The target is the ubiquitin-like protein YukD from Bacillales.

Target sequence: MYIEVTVDLSHYDAEEFDLRLSDFHSIKKMIDIAWQARSISERQREGHWVRVVNKQTAFPGYLTLAECGITTGDRLEIL

Starting nanobody, numbered sequentially along the chain: QVKLQQSGGGLVQPGGSLRLSCAASESISSSYVTGWYRQAPGNQRELVATILDNGRPLYADSVKGRFTISRDNAKNTVYLQMNNLEPGDTAVYYCNLIIKRSPWSVERYWGQGTQVTVSS

Structure prediction before any mutation:
Amino acid sequence: MYIEVTVDLSHYDAEEFDLRLSDFHSIKKMIDIAWQARSISERQREGHWVRVVNKQTAFPGYLTLAECGITTGDRLEIL
Amino acid sequence: QVKLQQSGGGLVQPGGSLRLSCAASESISSSYVTGWYRQAPGNQRELVATILDNGRPLYADSVKGRFTISRDNAKNTVYLQMNNLEPGDTAVYYCNLIIKRSPWSVERYWGQGTQVTVSS
Repeated sequence: MYIEVTVDLSHYDAEEFDLRLSDFHSIKKMIDIAWQARSISERQREGHWVRVVNKQTAFPGYLTLAECGITTGDRLEIL
Repeated sequence: QVKLQQSGGGLVQPGGSLRLSCAASESISSSYVTGWYRQAPGNQRELVATILDNGRPLYADSVKGRFTISRDNAKNTVYLQMNNLEPGDTAVYYCNLIIKRSPWSVERYWGQGTQVTVSS
């Protein structure tokens, strides 16, 4: 299922953006998309964790968005 | 440590059915995310079906309408009913348990895998 999330890249000094993607993609895949979209040269941190800001919890990159219950309207802070 | 014991795979003709089982060594909480992945030769392991922490099932597009995931908490067992099997369903199937014990921790456990082969 396609969902739309806000990707917060403030830890990497990059502008946030809204991203529409399949929730069967992993969190790591979403982060890779963000790195490409903002041309981030800094290395991704070990584990590829994101914080779901509006739910105050975090998940590692190997999980799919669906497995995390991430859905449209969620704000994802890349850690 | 949680252990997941799988059963129910095998060889079946196209159009056939199989039911996979995955028994956990401890009680499965309704808050745990449970599911099935599969891996065909030369491919990455892919999500097939999952039961979310709110109890709702999700399916990959390729299996919708043919596969049904279910959970029996009294037996600590997750099932995958696979109907109208196709050669493209041939893979090793792995059950999966995801446990979030705190806002900042995640544990993931895998079953040992079971071969499903769909061949005439």

All structures and outcomes here are computed predictions, so real binding may differ.

## Trial 1: Y32V, I98V

With Y32V in CDR1 and I98V in CDR3, predicted binding is stronger than for the starting design, and this variant becomes the reference. Position 32 has no steady target contact before or after. The shorter Val98 keeps target Leu63 but no longer reaches Glu67, which trades its hydrogen bond with binder Tyr37 for one with Thr50. Binder Leu52 also meets target Ala66. Smaller side chains may let CDR2 settle closer, though neither substitution can be credited alone.

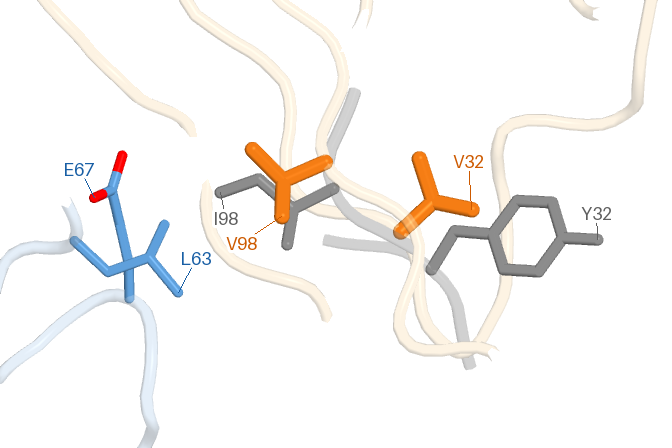
I98V and Y32V with target Leu63 and Glu67, showing old side chains in gray, new ones in orange and target residues in blue. In every panel, a dashed line is a polar contact in that particular model; a bond that most other predictions lack is treated as absent in the text.

## Trial 2: L52N, R56Y, Y59S

The CDR2 substitutions L52N, R56Y and Y59S make predicted affinity fall sharply. Leu52 rests against target Ala66 and Glu67, whereas the polar Asn52 only grazes them. Tyr56 replaces arginine's salt bridge to target Asp23 with a hydrogen bond and lies against Ala66 instead of Met1. Position 59 stays marginal, so lost packing and charge pairing are the likelier costs.

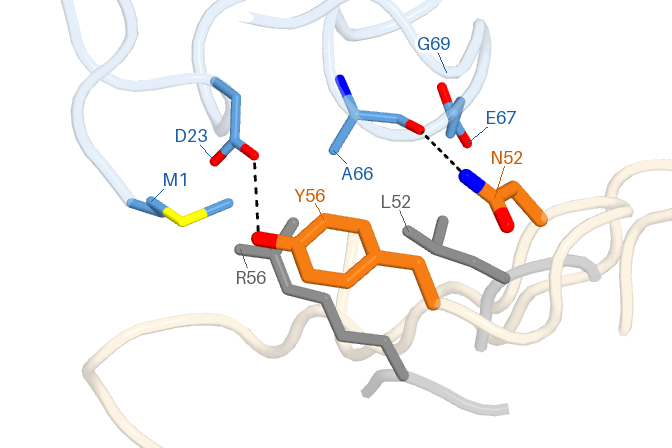
R56Y and L52N with target Met1, Asp23, Ala66 and Glu67.

## Trial 3: T50K, L58M, V98M

Combining T50K and L58M in CDR2 with V98M in CDR3 gives much weaker predicted binding. In the reference, Thr50 hydrogen-bonds to target Glu67, while Leu58 and Val98 touch target Ala66 and Leu63, respectively. The variant cannot be placed reliably, so its contacts are unknown. Lysine might seem a natural partner for glutamate, but these longer side chains may not fit.

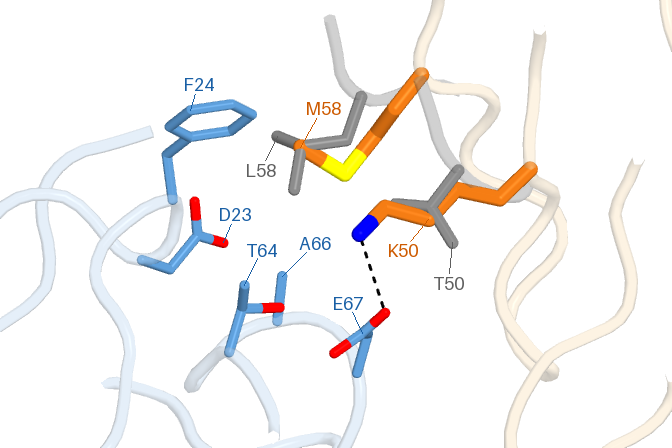
L58M and T50K with target Phe24, Thr64, Ala66 and Glu67.

## Trial 4: T50I, Y59N, R108L

The predicted effect of T50I and Y59N in CDR2 plus R108L in CDR3 is strongly negative. No dependable binding arrangement emerges. Isoleucine lacks the hydroxyl that Thr50 offers target Glu67, and leucine removes the long, charged side chain lying against target Tyr62. Either could matter more than the change at Tyr59, which only brushes target Phe24.

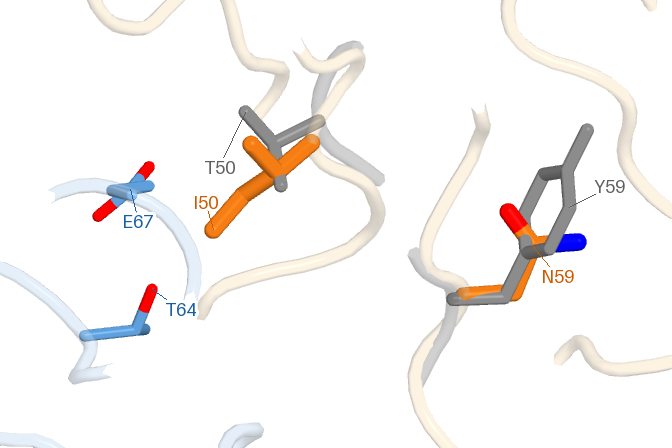
T50I and Y59N laid onto the reference pose, with target Thr64 and Glu67.

## Trial 5: V33A, R101Y, W104F

A variant carrying V33A in CDR1 with R101Y and W104F in CDR3 is predicted to bind better and becomes the reference. Ala33 still touches target Glu67, and position 101 remains without a steady partner. Phe104 keeps target Thr57 and Ala58 while giving up tryptophan's reach to Arg51 and Gln56. Elsewhere, binder Val32 gains target Leu63 and binder Val98 gains target Tyr62. Less bulk may allow a closer fit, but the individual contributions are unresolved.

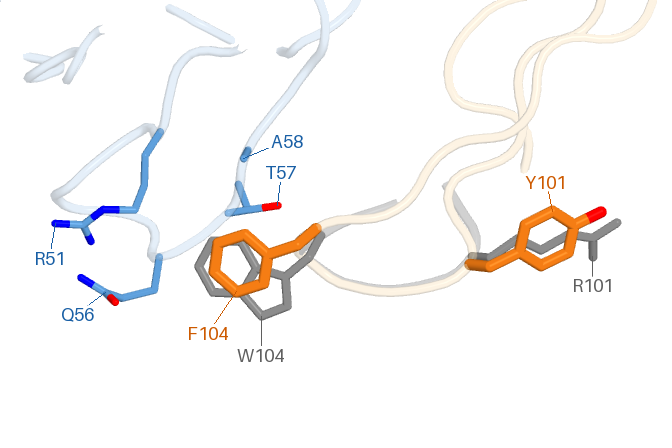
W104F and R101Y with target Arg51, Gln56, Thr57 and Ala58.

## Trial 6: K100R, F104Y, V106I

After K100R, F104Y and V106I, all in CDR3, the modelled interface deteriorates markedly. Arg100 preserves lysine's hydrogen bonds to target Thr57 and the Ala58 backbone but loses Phe59. Tyr104 shifts from target Thr57 to Trp49, and Ile106 adds target Phe59 and a backbone hydrogen bond to Tyr62. Meanwhile, the unchanged binder Pro103 loses its backbone hydrogen bonds to target Thr57 and Ala58. That disruption along the target's strand may outweigh the gains.

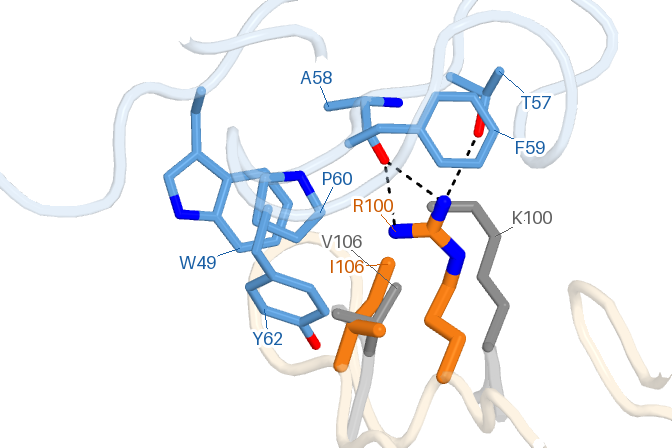
V106I and K100R with target Trp49, Thr57, Ala58, Phe59, Pro60 and Tyr62.

## Trial 7: V32I, Y59T, P103G

V32I, Y59T and P103G, one in each CDR, leave predicted binding far weaker. Gly103 keeps neither proline's packing nor its backbone hydrogen bonds to the target strand, possibly because glycine makes the loop too flexible. Ile32 moves from target Leu63 to Phe59, and binder Thr50 loses target Glu67. Binder position 59 remains peripheral.

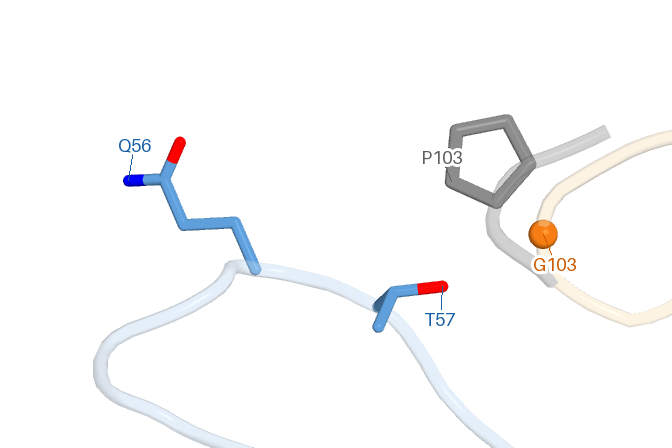
P103G with target Gln56 and Thr57.

## Trial 8: R56S, S105N, V106D

With R56S in CDR2 and S105N and V106D in CDR3, predicted affinity falls steeply. The nanobody docks differently. Ser56 loses target Met1 and the Asp23 salt bridge, while Asn105 loses an already faint contact with target Trp49. Asp106 lies against target Tyr62 instead of Trp49 and Pro60, a nonpolar patch that probably suits valine better than a carboxylate.

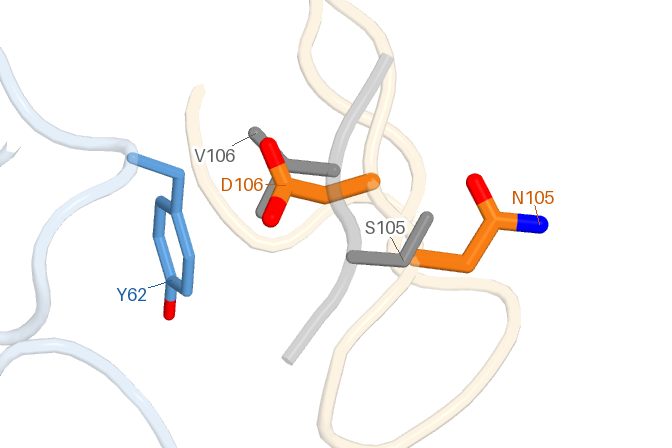
V106D and S105N with target Tyr62, the reference binder laid onto the new pose.

## Trial 9: R56F, R108K

Here R56F in CDR2 accompanies R108K in CDR3, and the variant is predicted to bind much worse. Its placement is too uncertain to read contacts from. Phenylalanine cannot reproduce the salt bridge from Arg56 to target Asp23. Lysine retains the charge of Arg108 but lacks its flat guanidinium group, which may suit the ring of target Tyr62.

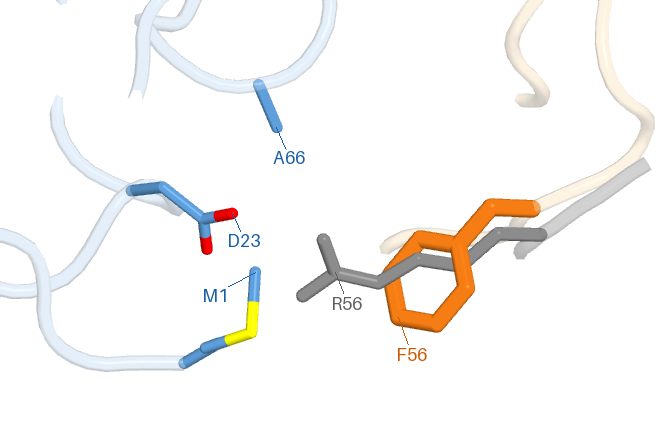
R56F laid onto the reference pose, with target Met1, Asp23 and Ala66.

## Trial 10: P103Q, F104K, V106F

Changing CDR3 through P103Q, F104K and V106F has a large negative predicted effect. Positions 103 and 104 let go of target Thr57 and Ala58, and Phe106 leaves target Trp49 and Pro60 to merely skim Tyr62. Binder Lys100 also loses target Phe59 and its bond to the Ala58 backbone. Flexible polar residues, together with extra bulk at 106, appear to peel the loop away.

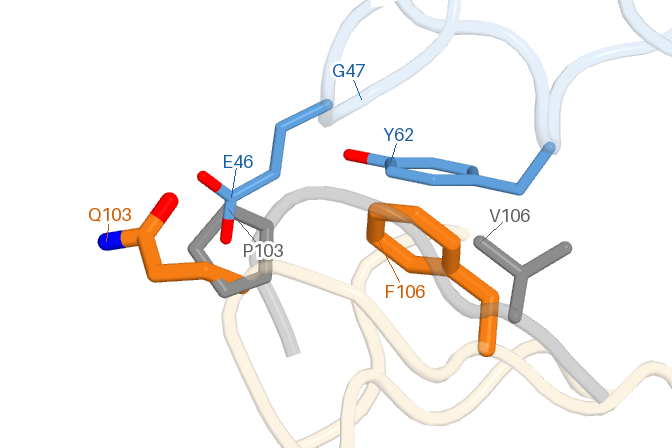
V106F and P103Q with target Glu46, Gly47 and Tyr62, the reference binder laid onto the new pose.

## Trial 11: V32H, A33H, T50R

When V32H and A33H in CDR1 join T50R in CDR2, predicted binding is much weaker. In the reference, Val32 meets target Leu63, while Ala33 and Thr50 sit against target Glu67. The variant has no trustworthy docked structure. Crowding is a reasonable guess, since all the replacements are larger, and arginine's complementary charge would help little without room for it.

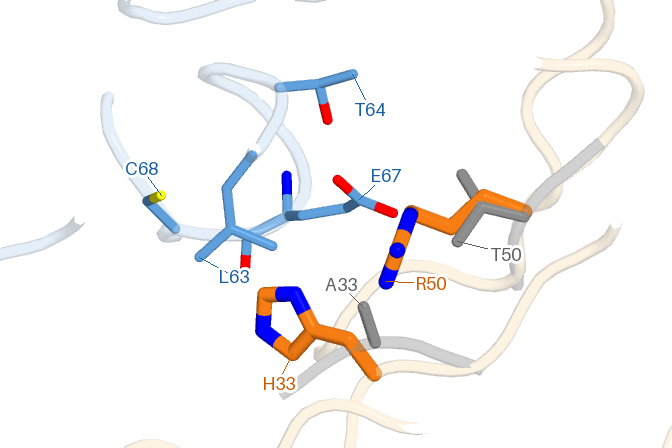
T50R and A33H laid onto the reference pose, with target Leu63, Thr64, Glu67 and Cys68.

## Trial 12: D53S, P103L

Pairing D53S in CDR2 with P103L in CDR3 lowers predicted affinity. Position 53 has no steady contact in either form. Leu103 still touches target Thr57 but lacks the backbone hydrogen bonds seen with proline, and binder Lys100 loses its own bond to Thr57. Binder Phe104 picks up target Trp49 and Leu79, apparently too little to compensate.

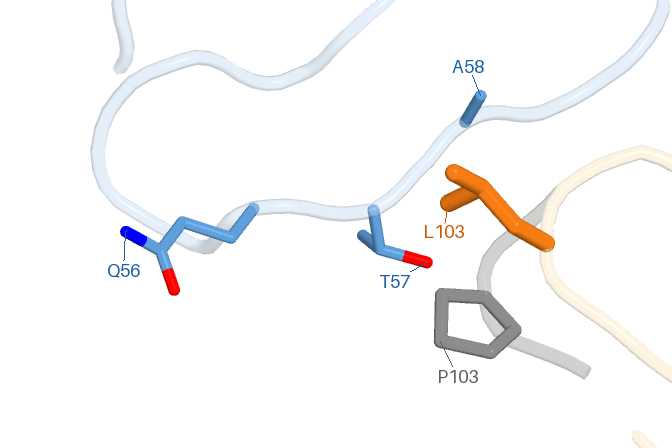
P103L with target Gln56, Thr57 and Ala58.

## Trial 13: Y59L, P103R, E107D

With Y59L in CDR2 and P103R and E107D in CDR3, the modelled interface deteriorates greatly. Binder positions 59 and 107 stay at the fringe. Arg103 lies along target Gln56 and Thr57 and keeps the backbone bond with Ala58, though not the one to Thr57. Binder Val32 loses target Leu63. These modest changes do not readily explain so large a drop.

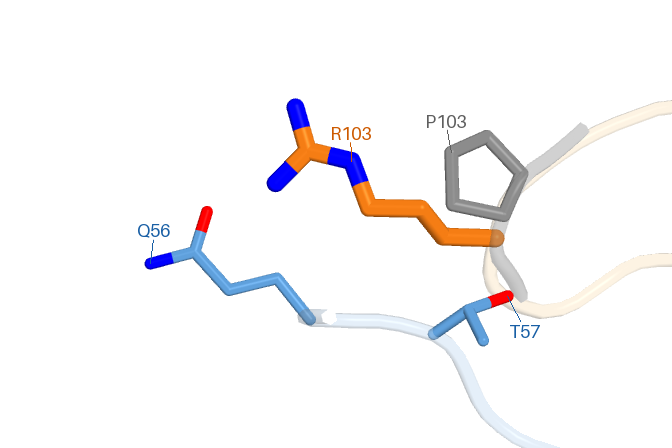
P103R with target Gln56 and Thr57.

## Trial 14: T50N, P103L

The combination of T50N in CDR2 and P103L in CDR3 is predicted to bind worse. Asn50 keeps the hydrogen bond to target Glu67 without threonine's packing. Leu103 touches target Thr57 and Ala58 but makes no backbone bonds to them, while binder Val32 and Val98 lose target Leu63 and Tyr62, respectively. As in trial 12, binder Lys100 loses its bond to Thr57, suggesting that Leu103 disturbs this lysine.

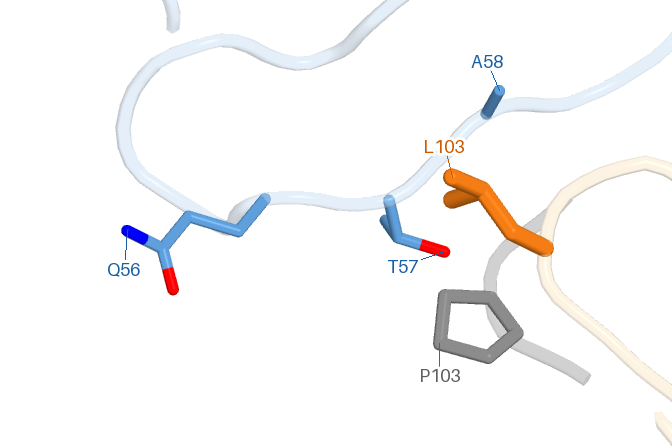
P103L beside target Gln56, Thr57 and Ala58.

## Trial 15: L58A, K100R, P103L

With L58A in CDR2 and K100R and P103L in CDR3, predicted affinity rises, making this the reference. Binder position 58 remains at the edge of the interface. Leu103 again trades backbone bonds for packing, but Arg100 holds hydrogen bonds to both target Thr57 and the Ala58 backbone. Framework Tyr37 takes over the bond to target Glu67 from Thr50, and framework Leu47 gains target Thr64, although binder Val32 and Leu52 lose some packing.

K100R and P103L each appear in earlier, poorer variants, so context seems to matter. Arginine may retain Thr57 beside Leu103 where lysine does not, but a contribution from L58A cannot be excluded.

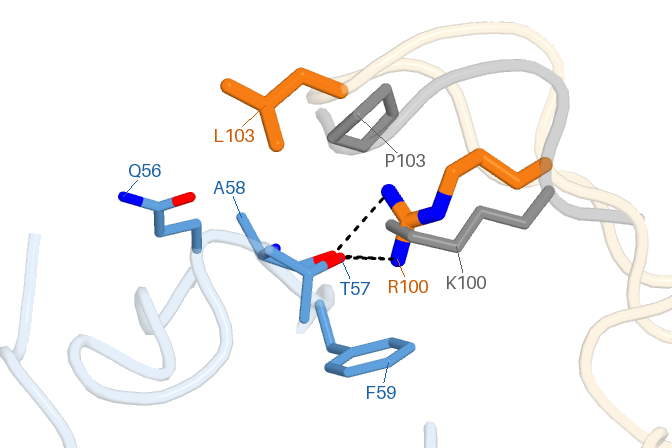
P103L and K100R with target Gln56, Thr57, Ala58 and Phe59.

## Trial 16: V98I, S102A

V98I and S102A in CDR3 leave predicted binding about the same, and the reference stays. Ile98 keeps target Leu63 and adds Glu67, while position 102 has no steady contact either way. The extra methyl group at 98 seems tolerated, which cautions against crediting I98V alone for trial 1.

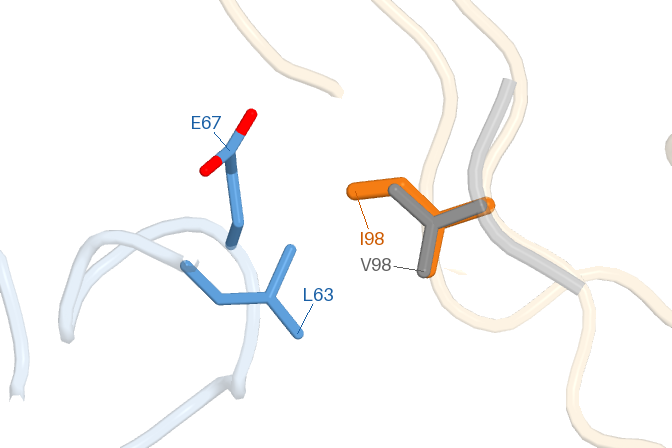
V98I with target Leu63 and Glu67.

## What the predictions favor

The best design comes from trial 15 and is predicted to bind far better than the start, with a confidently modelled interface. It carries Y32V, V33A, L58A, I98V, K100R, R101Y, P103L and W104F.

Final sequence: QVKLQQSGGGLVQPGGSLRLSCAASESISSSVATGWYRQAPGNQRELVATILDNGRPAYADSVKGRFTISRDNAKNTVYLQMNNLEPGDTAVYYCNLVIRYSLFSVERYWGQGTQVTVSS

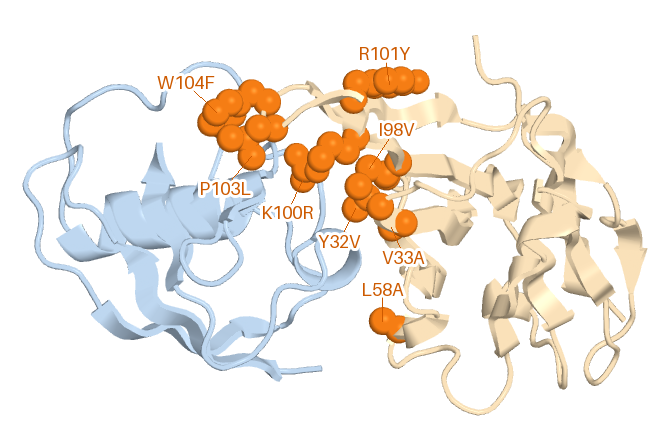
The whole final complex, with the target in pale blue, the binder in pale orange and side chains that differ from the start as orange spheres.

The predictions favor a CDR3 that holds the target strand at Thr57 and Ala58, using a long hydrogen-bond donor at binder position 100 and a nonpolar residue at 103. Lys100 with Pro103 and Arg100 with Leu103 both appear in favored designs. Binder Phe104 and Val106 cover the hydrophobic target residues Trp49, Ala58, Pro60 and Leu79, while valine or isoleucine at binder position 98 meets target Leu63.

Around target Glu67, the favored binder has small residues at 33 and 50, leucine at 52, a hydrogen bond from Tyr37 and a salt bridge from Arg108, which also lies against target Tyr62. Framework Leu47 and Ala60 cover target Phe24. Binder Arg56 seems worth keeping, since every variant replacing it fares much worse, although its salt bridge is not among the final contacts.

The predictions disfavor bulk near target Glu67 even with a matching charge, glycine or long polar side chains at binder position 103, and charges at 104 or 106. Because every trial combines substitutions, these preferences are inferences about combinations and may not transfer one residue at a time.